# Editing a minibinder against a Hyphomicrobiales helix-turn-helix protein

A phenylalanine, the only aromatic residue in the site, sits near the end of a helical stretch rich in leucine and valine. It belongs to our target, a helix-turn-helix protein from Hyphomicrobiales, which we pair with a 90-residue minibinder. Every structure and every effect on binding described here is computed rather than measured.

Target sequence: MTETRKKPDPIDVYVGTRIRLRRNMLGLTQEKLGEQLGITFQQIQKYEKGTNRVGASRLQAIAEIMDVPVSYFLIKVLLNLQRVLLKAKVILWIFALAAKESN

Starting binder: PSELDRLIEELEELIREVPDAEELRRIARIALGVAKIQRELARRFAPGNEEMAEILEDFEEDILELLRDLVAELRERRRERREEGEEEED

The two are predicted to dock like this:
């Protein structure tokens, strides 16, 4: 049976995109970042594409090297979740108010 | 299991038990989606990171509040539906 290619997790793709963005802003090459983490630039490439998951401790090390909080790499995901949650709360509140008024 | 886990499970059960409360069920599915993603983020990124743990814990409290409210509303709708069914059979 042939192996099927793993589909990248959207969170892993997003994190990788943020890593590349910050690395470029700092003028770091993939080789230099790899040296600081003790891994190959090929592993950095995989992180940046989202095809290799960045574990929690590795992401913390990257954040320290890049002088940003870990949340920098998740900001849009966190903001989207907050926005959706707020909308759901408002909709439920409106529903509950309408039900109360009809009683 | 955590309160988050128990509320997720109960809400999923309630959605199946109250098929005629379409608006509540739609809101509940949105809340479940958010809750499951927050739970995954906490599992992946909170260990060993105080900042992320704080962010995700604060967010979890907001989620729990919504889930508790949804469970309460759906339990009430289930109670009303059961009472209506008993009256119709008479």
């Amino acid at each position: 049976m042939t192996e099927t290619r793993k589909k990248p997790d959207p969170i892993d793709v997003y994190v990788g995109t943020r890593i590349r963005l910050r690395r470029n802003m700092l003028g770091l090459t993939q080789e230099k970042l790899g040296e600081q983490l003790g891994i190959t630039f090929q592993q950095i490439q995989k992180y940046e594409k989202g095809t290799n998951r960045v574990g929690a401790s590795r992401l913390q090390a990257i954040a320290e090297i890049m002088d940003v909080p870990v949340s920098y790499f998740l900001i849009k995901v966190l903001l989207n979740l907050q926005r959706v949650l707020l909308k759901a709360k408002v909709i439920l509140w409106i529903f509950a108010l309408a039900a109360k008024e009809s009683n | 299991p955590s309160e988050l886990d128990r509320l997720i499970e109960e809400l999923e059960e309630l959605i199946r038990e109250v098929p005629d409360a379409e608006e509540l069920r739609r809101i509940a599915r949105i809340a479940l989606g958010v809750a499951k993603i927050q739970r995954e983020l906490a599992r992946r990124f909170a260990p060993g990171n105080e900042e992320m743990a704080e962010i995700l814990e604060d967010f979890e409290e907001d989620i729990l509040e919504l889930l508790r409210d949804l469970v309460a509303e759906l339990r009430e709708r289930r109670r009303e539906r059961r009472e209506e069914g008993e009256e119709e059979e008479d």

The binder meets the target with its second and third helices. Each design edits the current lead, meaning the best binder so far, and an edit carries forward only if it improves predicted binding.

## Design 1: R44K

Summary for R44K: a large predicted setback. Binder Arg44, on helix 2, forms salt bridges with target Asp9 and Asp12 and lies against target Arg53 despite their like charges. With lysine, no reliable bound arrangement emerges. Since the charge is retained, arginine's reach or its flat, hydrogen-bonding guanidinium group probably matters.

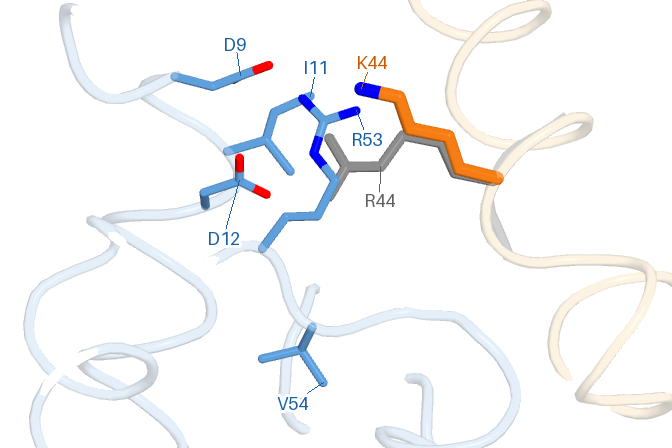
R44K overlaid on the earlier pose, with the old side chain gray, the new one orange, and target residues including Asp9, Asp12 and Arg53 blue. In every panel, a dashed line is a polar contact in that particular model; some don't hold up in repeat predictions, and the text doesn't count them.

## Design 2: I37T

Here I37T raises predicted binding, and this design becomes the current lead. On helix 2, threonine touches target Leu81 just as isoleucine does. The changes lie elsewhere: binder Val34, Leu41 and Phe59 gain contact with target Leu81, Val77 and Leu78, respectively, while Phe59 leaves target Leu85. A small, polar residue may let the helices settle differently.

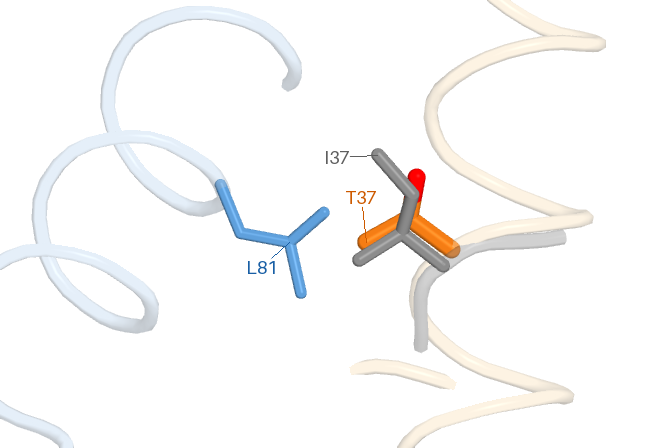
I37T beside target Leu81.

## Design 3: E73M

The modelled grip of the E73M variant neither tightens nor loosens. Binder Glu73, on helix 3, only grazes target Leu92 and Ala96. Methionine rests against Leu92, but binder Leu66 loses target Ala88, possibly cancelling the benefit. Glutamate stays.

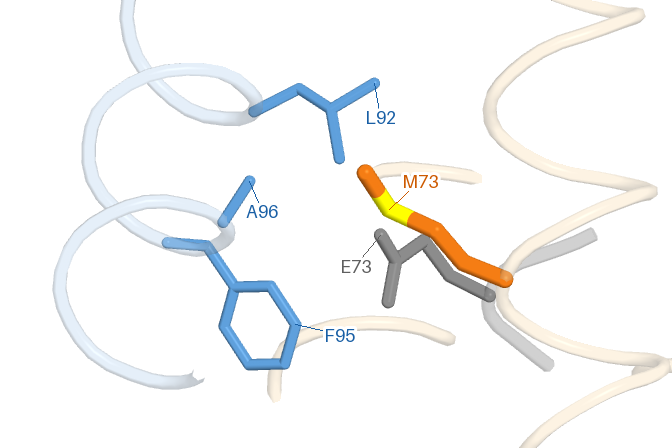
E73M near target Leu92, Phe95 and Ala96.

## Design 4: R44Y

Following R44Y, predicted binding is greatly reduced, and the binder has no dependable position on the target. Tyrosine is flat and can donate a hydrogen bond, but it is neutral and cannot replace arginine's salt bridges to target Asp9 and Asp12.

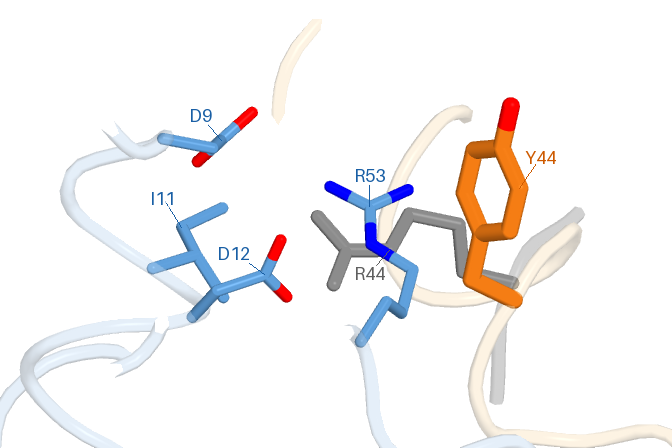
R44Y with target Asp9, Ile11, Asp12 and Arg53.

## Design 5: R44Q

Summary for R44Q: a major setback in the prediction. No trustworthy complex is available to inspect. Glutamine is shorter than arginine and uncharged, which suggests that polarity alone does not satisfy target Asp9 and Asp12.

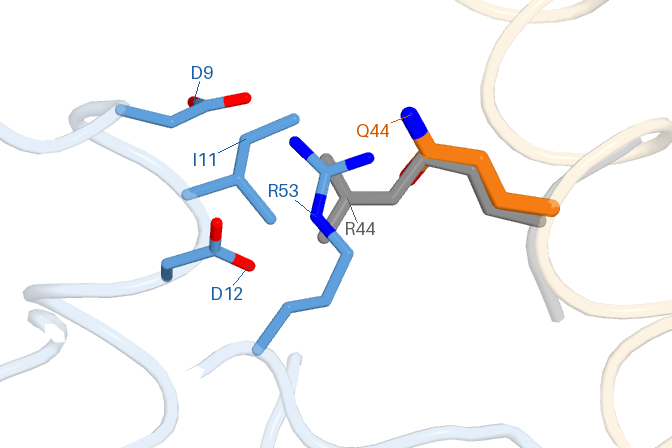
R44Q placed on the earlier pose, near target Asp9, Asp12 and Arg53.

## Design 6: D69E

Here D69E keeps computed binding about steady. Binder Asp69, on helix 3, scarcely reaches target Leu92. Glutamate keeps the charge and adds a methylene group, enough to lean on that leucine. The added contact brings no clear benefit, so aspartate stays.

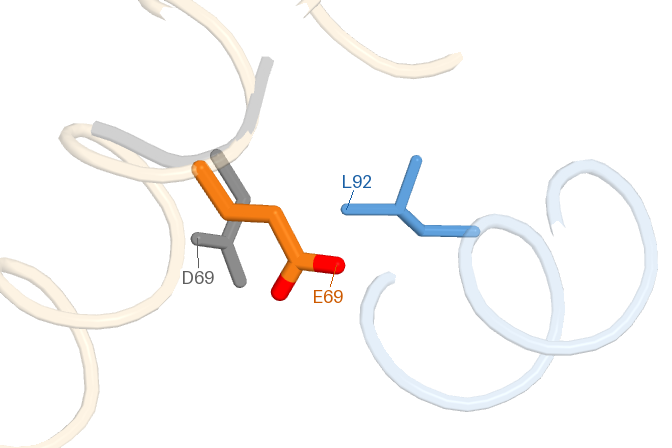
D69E beside target Leu92.

## Design 7: I27Y

The predicted grip of the I27Y variant loosens sharply. Binder Ile27, on helix 2, nestles against target Ile91 and Leu92, matching one aliphatic surface to another. The variant's placement is uncertain, but tyrosine may be too bulky or too polar for this patch.

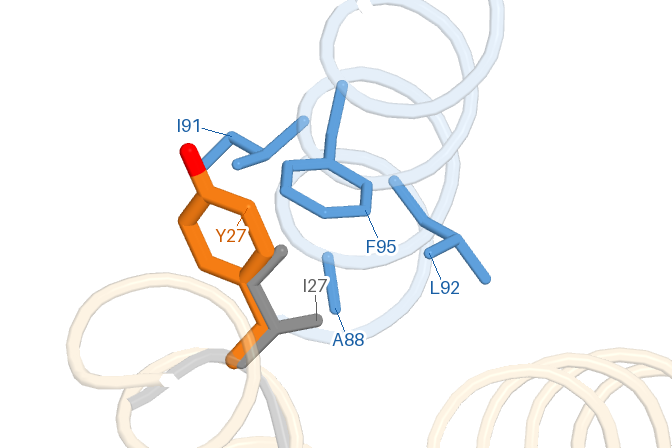
I27Y overlaid on the earlier pose, with target Ala88, Ile91, Leu92 and Phe95.

## Design 8: F45W

Following F45W, modelled binding is reduced. Binder Phe45, on helix 2, contacts target Ile11, Leu59 and Leu74. Tryptophan keeps the leucines but trades Ile11 for Ala56. Binder Gln38 gains target Leu81, while binder Arg44 loses its salt bridge to target Asp9. The larger ring system may disturb the neighbouring arginine.

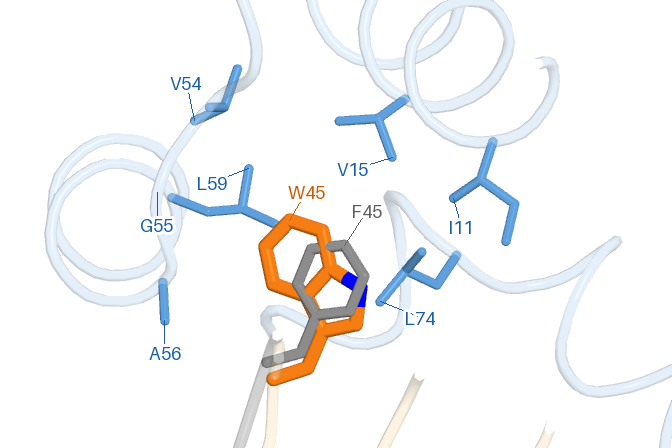
F45W among target Ile11, Ala56, Leu59 and Leu74.

## Design 9: R44L

Summary for R44L: a severe computed setback, with no credible bound structure. Leucine can mimic the hydrocarbon stem of arginine, but it offers target Asp9 and Asp12 neither charge nor hydrogen bonds, a likely reason for the loss.

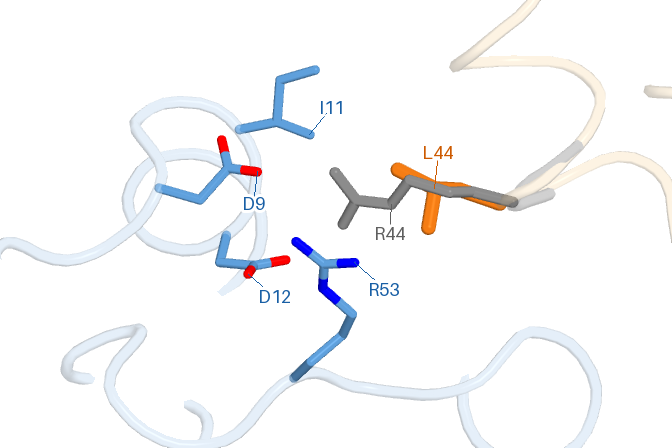
R44L placed on the earlier pose, near target Asp9, Asp12 and Arg53.

## Design 10: N49Y

Here N49Y lowers predicted binding. Binder Asn49, in the loop between helices 2 and 3, hydrogen-bonds to target Gln60. Tyrosine instead bonds to the backbone of target Ala56 and presses against Ala56, Gln60 and Val70. Touching more is not necessarily better: the original bond may be worth more, or the ring may strain the loop.

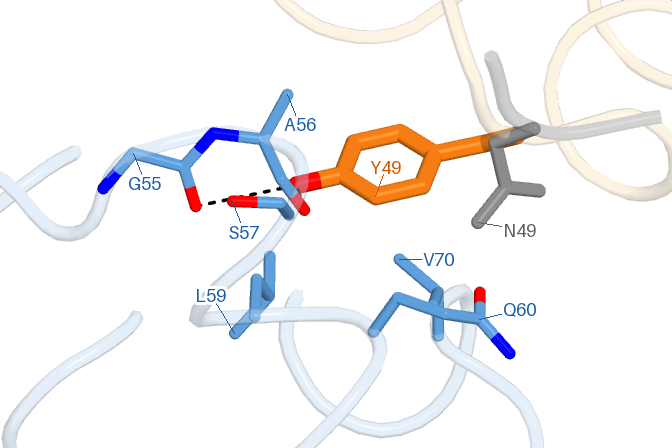
N49Y with target Ala56, Gln60 and Val70.

## Design 11: F45Y

The grip of the F45Y variant is predicted to tighten, and the edit joins I37T in the current lead. Binder Tyr45 keeps phenylalanine's contacts with target Leu59 and Leu74 and gives up Ile11, so the contacts do not explain the gain. Perhaps a single ring preserves the fit while its hydroxyl suits the polar surroundings.

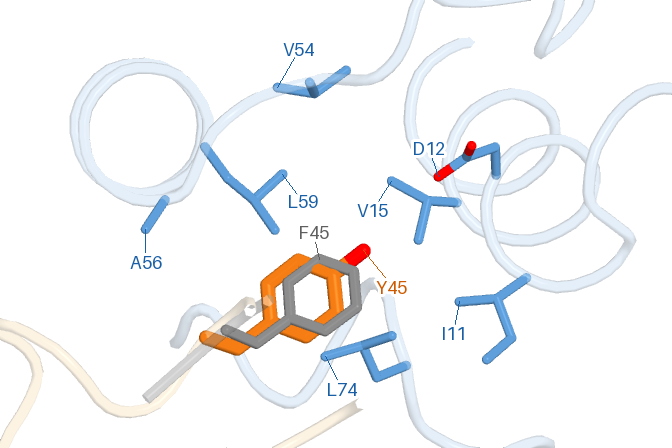
F45Y among target Ile11, Asp12, Leu59 and Leu74.

## Design 12: D69F

Following D69F, expected binding is reduced. Phenylalanine lies against target Leu92, which aspartate only brushes, but binder Leu66 loses contact with target Lys89. Since glutamate is tolerated here, the position may prefer an acidic side chain to a bulky hydrophobic one.

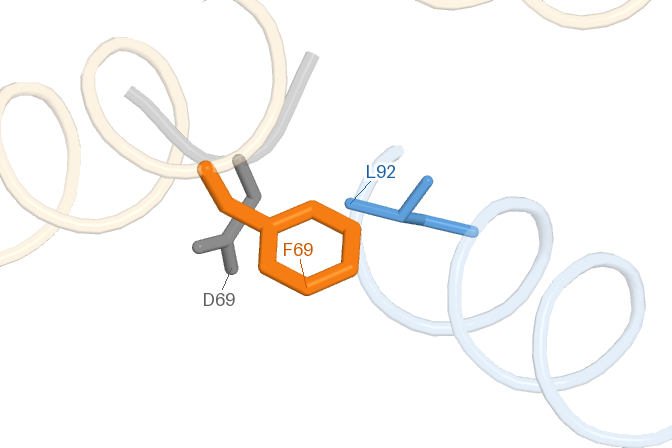
D69F beside target Leu92.

## Design 13: F59L

Summary for F59L: a neutral change in predicted binding. Binder Phe59, on helix 3, spans target Leu78, Leu81 and Gln82, whereas leucine reaches only Gln82. Binder Val34 also loses target Leu85, but a salt bridge from binder Glu65 to target Lys89 may compensate. The current lead keeps phenylalanine.

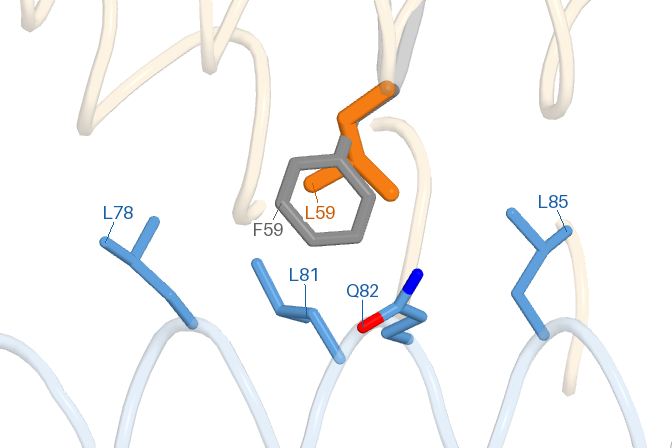
F59L with target Leu78, Leu81, Gln82 and Leu85.

## Design 14: I63L

Here I63L leaves modelled binding roughly level and is not kept. Either isomer, on helix 3, meets target Leu85. Binder Glu40 gains a salt bridge to target Arg53, binder Phe59 shifts from target Leu78 to Leu85, and binder Val34 loses Leu85. These exchanges appear to balance.

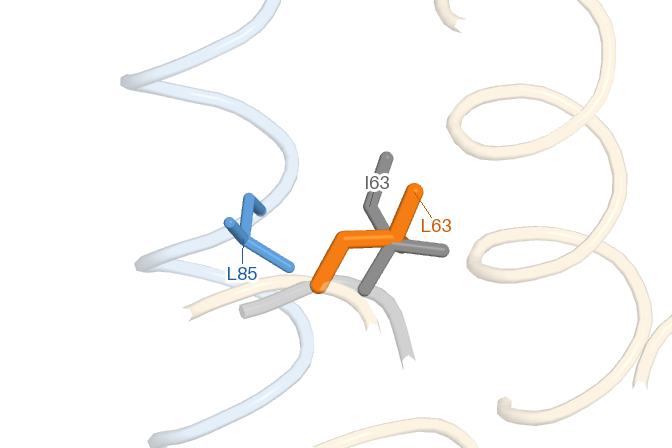
I63L beside target Leu85.

## Design 15: T37V

The computed grip of the T37V variant loosens, so threonine stays. Valine still touches target Leu81, binder Arg44 gains target Ile11, and binder Glu65 pairs with target Lys89, none of which explains the decline. Valine resembles threonine with a methyl in place of the hydroxyl, so polarity, more than size, may underlie threonine's advantage over both valine and isoleucine.

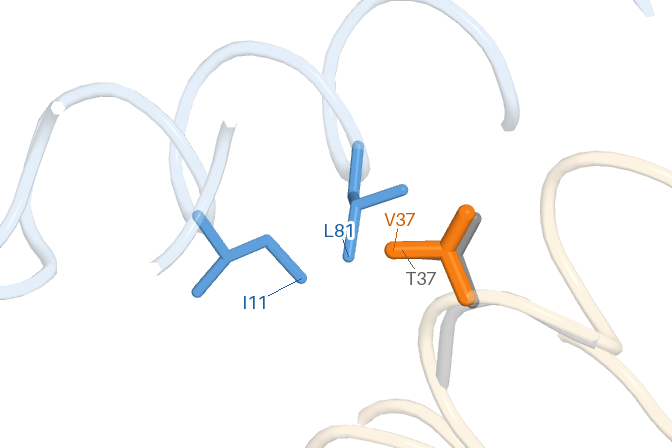
T37V near target Ile11 and Leu81.

## Design 16: R44A

Following R44A, predicted binding falls steeply. Alanine only skims target Ala56, and the salt bridges to target Asp9 and Asp12 vanish, along with the packing against Arg53. Binder Leu66 also loses target Ala88. In return, binder Ile27 reaches target Phe95, binder Glu65 pairs with target Lys89, and binder Arg43 escapes the like charge of target Arg53. These gains apparently fall far short of replacing the arginine.

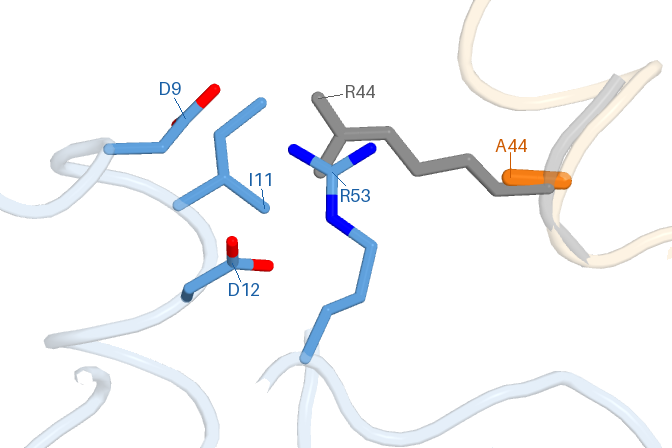
R44A with target Asp9, Ile11, Asp12 and Arg53.

## Design 17: I27D

Summary for I27D: a large setback in modelled binding, with the binder's position left in doubt. Aspartate would put a charge where isoleucine covers target Ile91 and Leu92. Stripping water from a carboxylate without giving it a partner is costly, which plausibly accounts for the result.

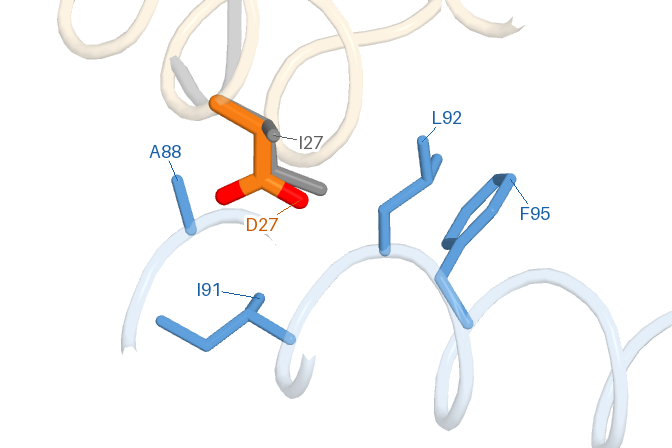
I27D overlaid on the earlier pose, with target Ala88, Ile91, Leu92 and Phe95.

## Design 18: E51Y

Here E51Y greatly lowers predicted binding. Binder Glu51, on helix 3, hydrogen-bonds to target Ser71. The variant yields no convincing complex, so the cause is uncertain. Losing that bond, or crowding the surface with a rigid ring, could each contribute.

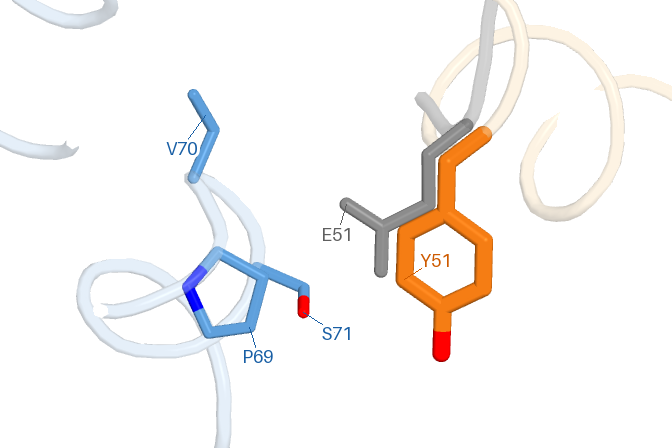
E51Y near target Pro69, Val70 and Ser71.

## The resulting binder

The best design overall is I37T+F45Y. It is predicted to bind far better than the starting binder, and its interface is modelled with confidence.

Final binder: PSELDRLIEELEELIREVPDAEELRRIARIALGVAKTQRELARRYAPGNEEMAEILEDFEEDILELLRDLVAELRERRRERREEGEEEED

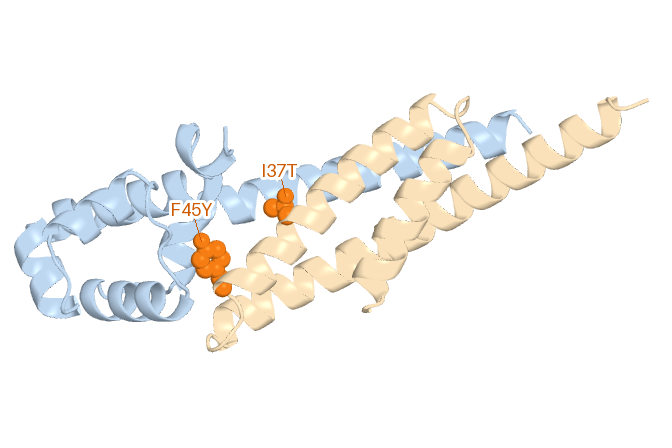
The whole final complex, with the target pale blue, the binder pale orange and the I37T+F45Y side chains as orange spheres.

## What this target wants from a binder

The predictions favor a hydrophobic face with specific polar partners at one end. Binder position 44 calls for arginine opposite target Asp9 and Asp12, as lysine, glutamine, tyrosine, leucine and alanine all fare far worse. They also favor keeping the hydrogen bonds from binder Asn49 to target Gln60 and from binder Glu51 to target Ser71, and avoiding tyrosine at either position.

Along binder helix 2, the preferred residues are aliphatic isoleucine at 27, against target Ile91 and Leu92; small, polar threonine at 37, against Leu81; and tyrosine at 45, against Leu59 and Leu74. The predictions disfavor tyrosine or aspartate at 27, valine or isoleucine at 37, and tryptophan at 45.

Farther along, helix 3 is more forgiving, accepting leucine at 59 or 63. Extra contact with target Leu92 from binder position 69 or 73 brings no predicted gain, and phenylalanine at 69 is best avoided.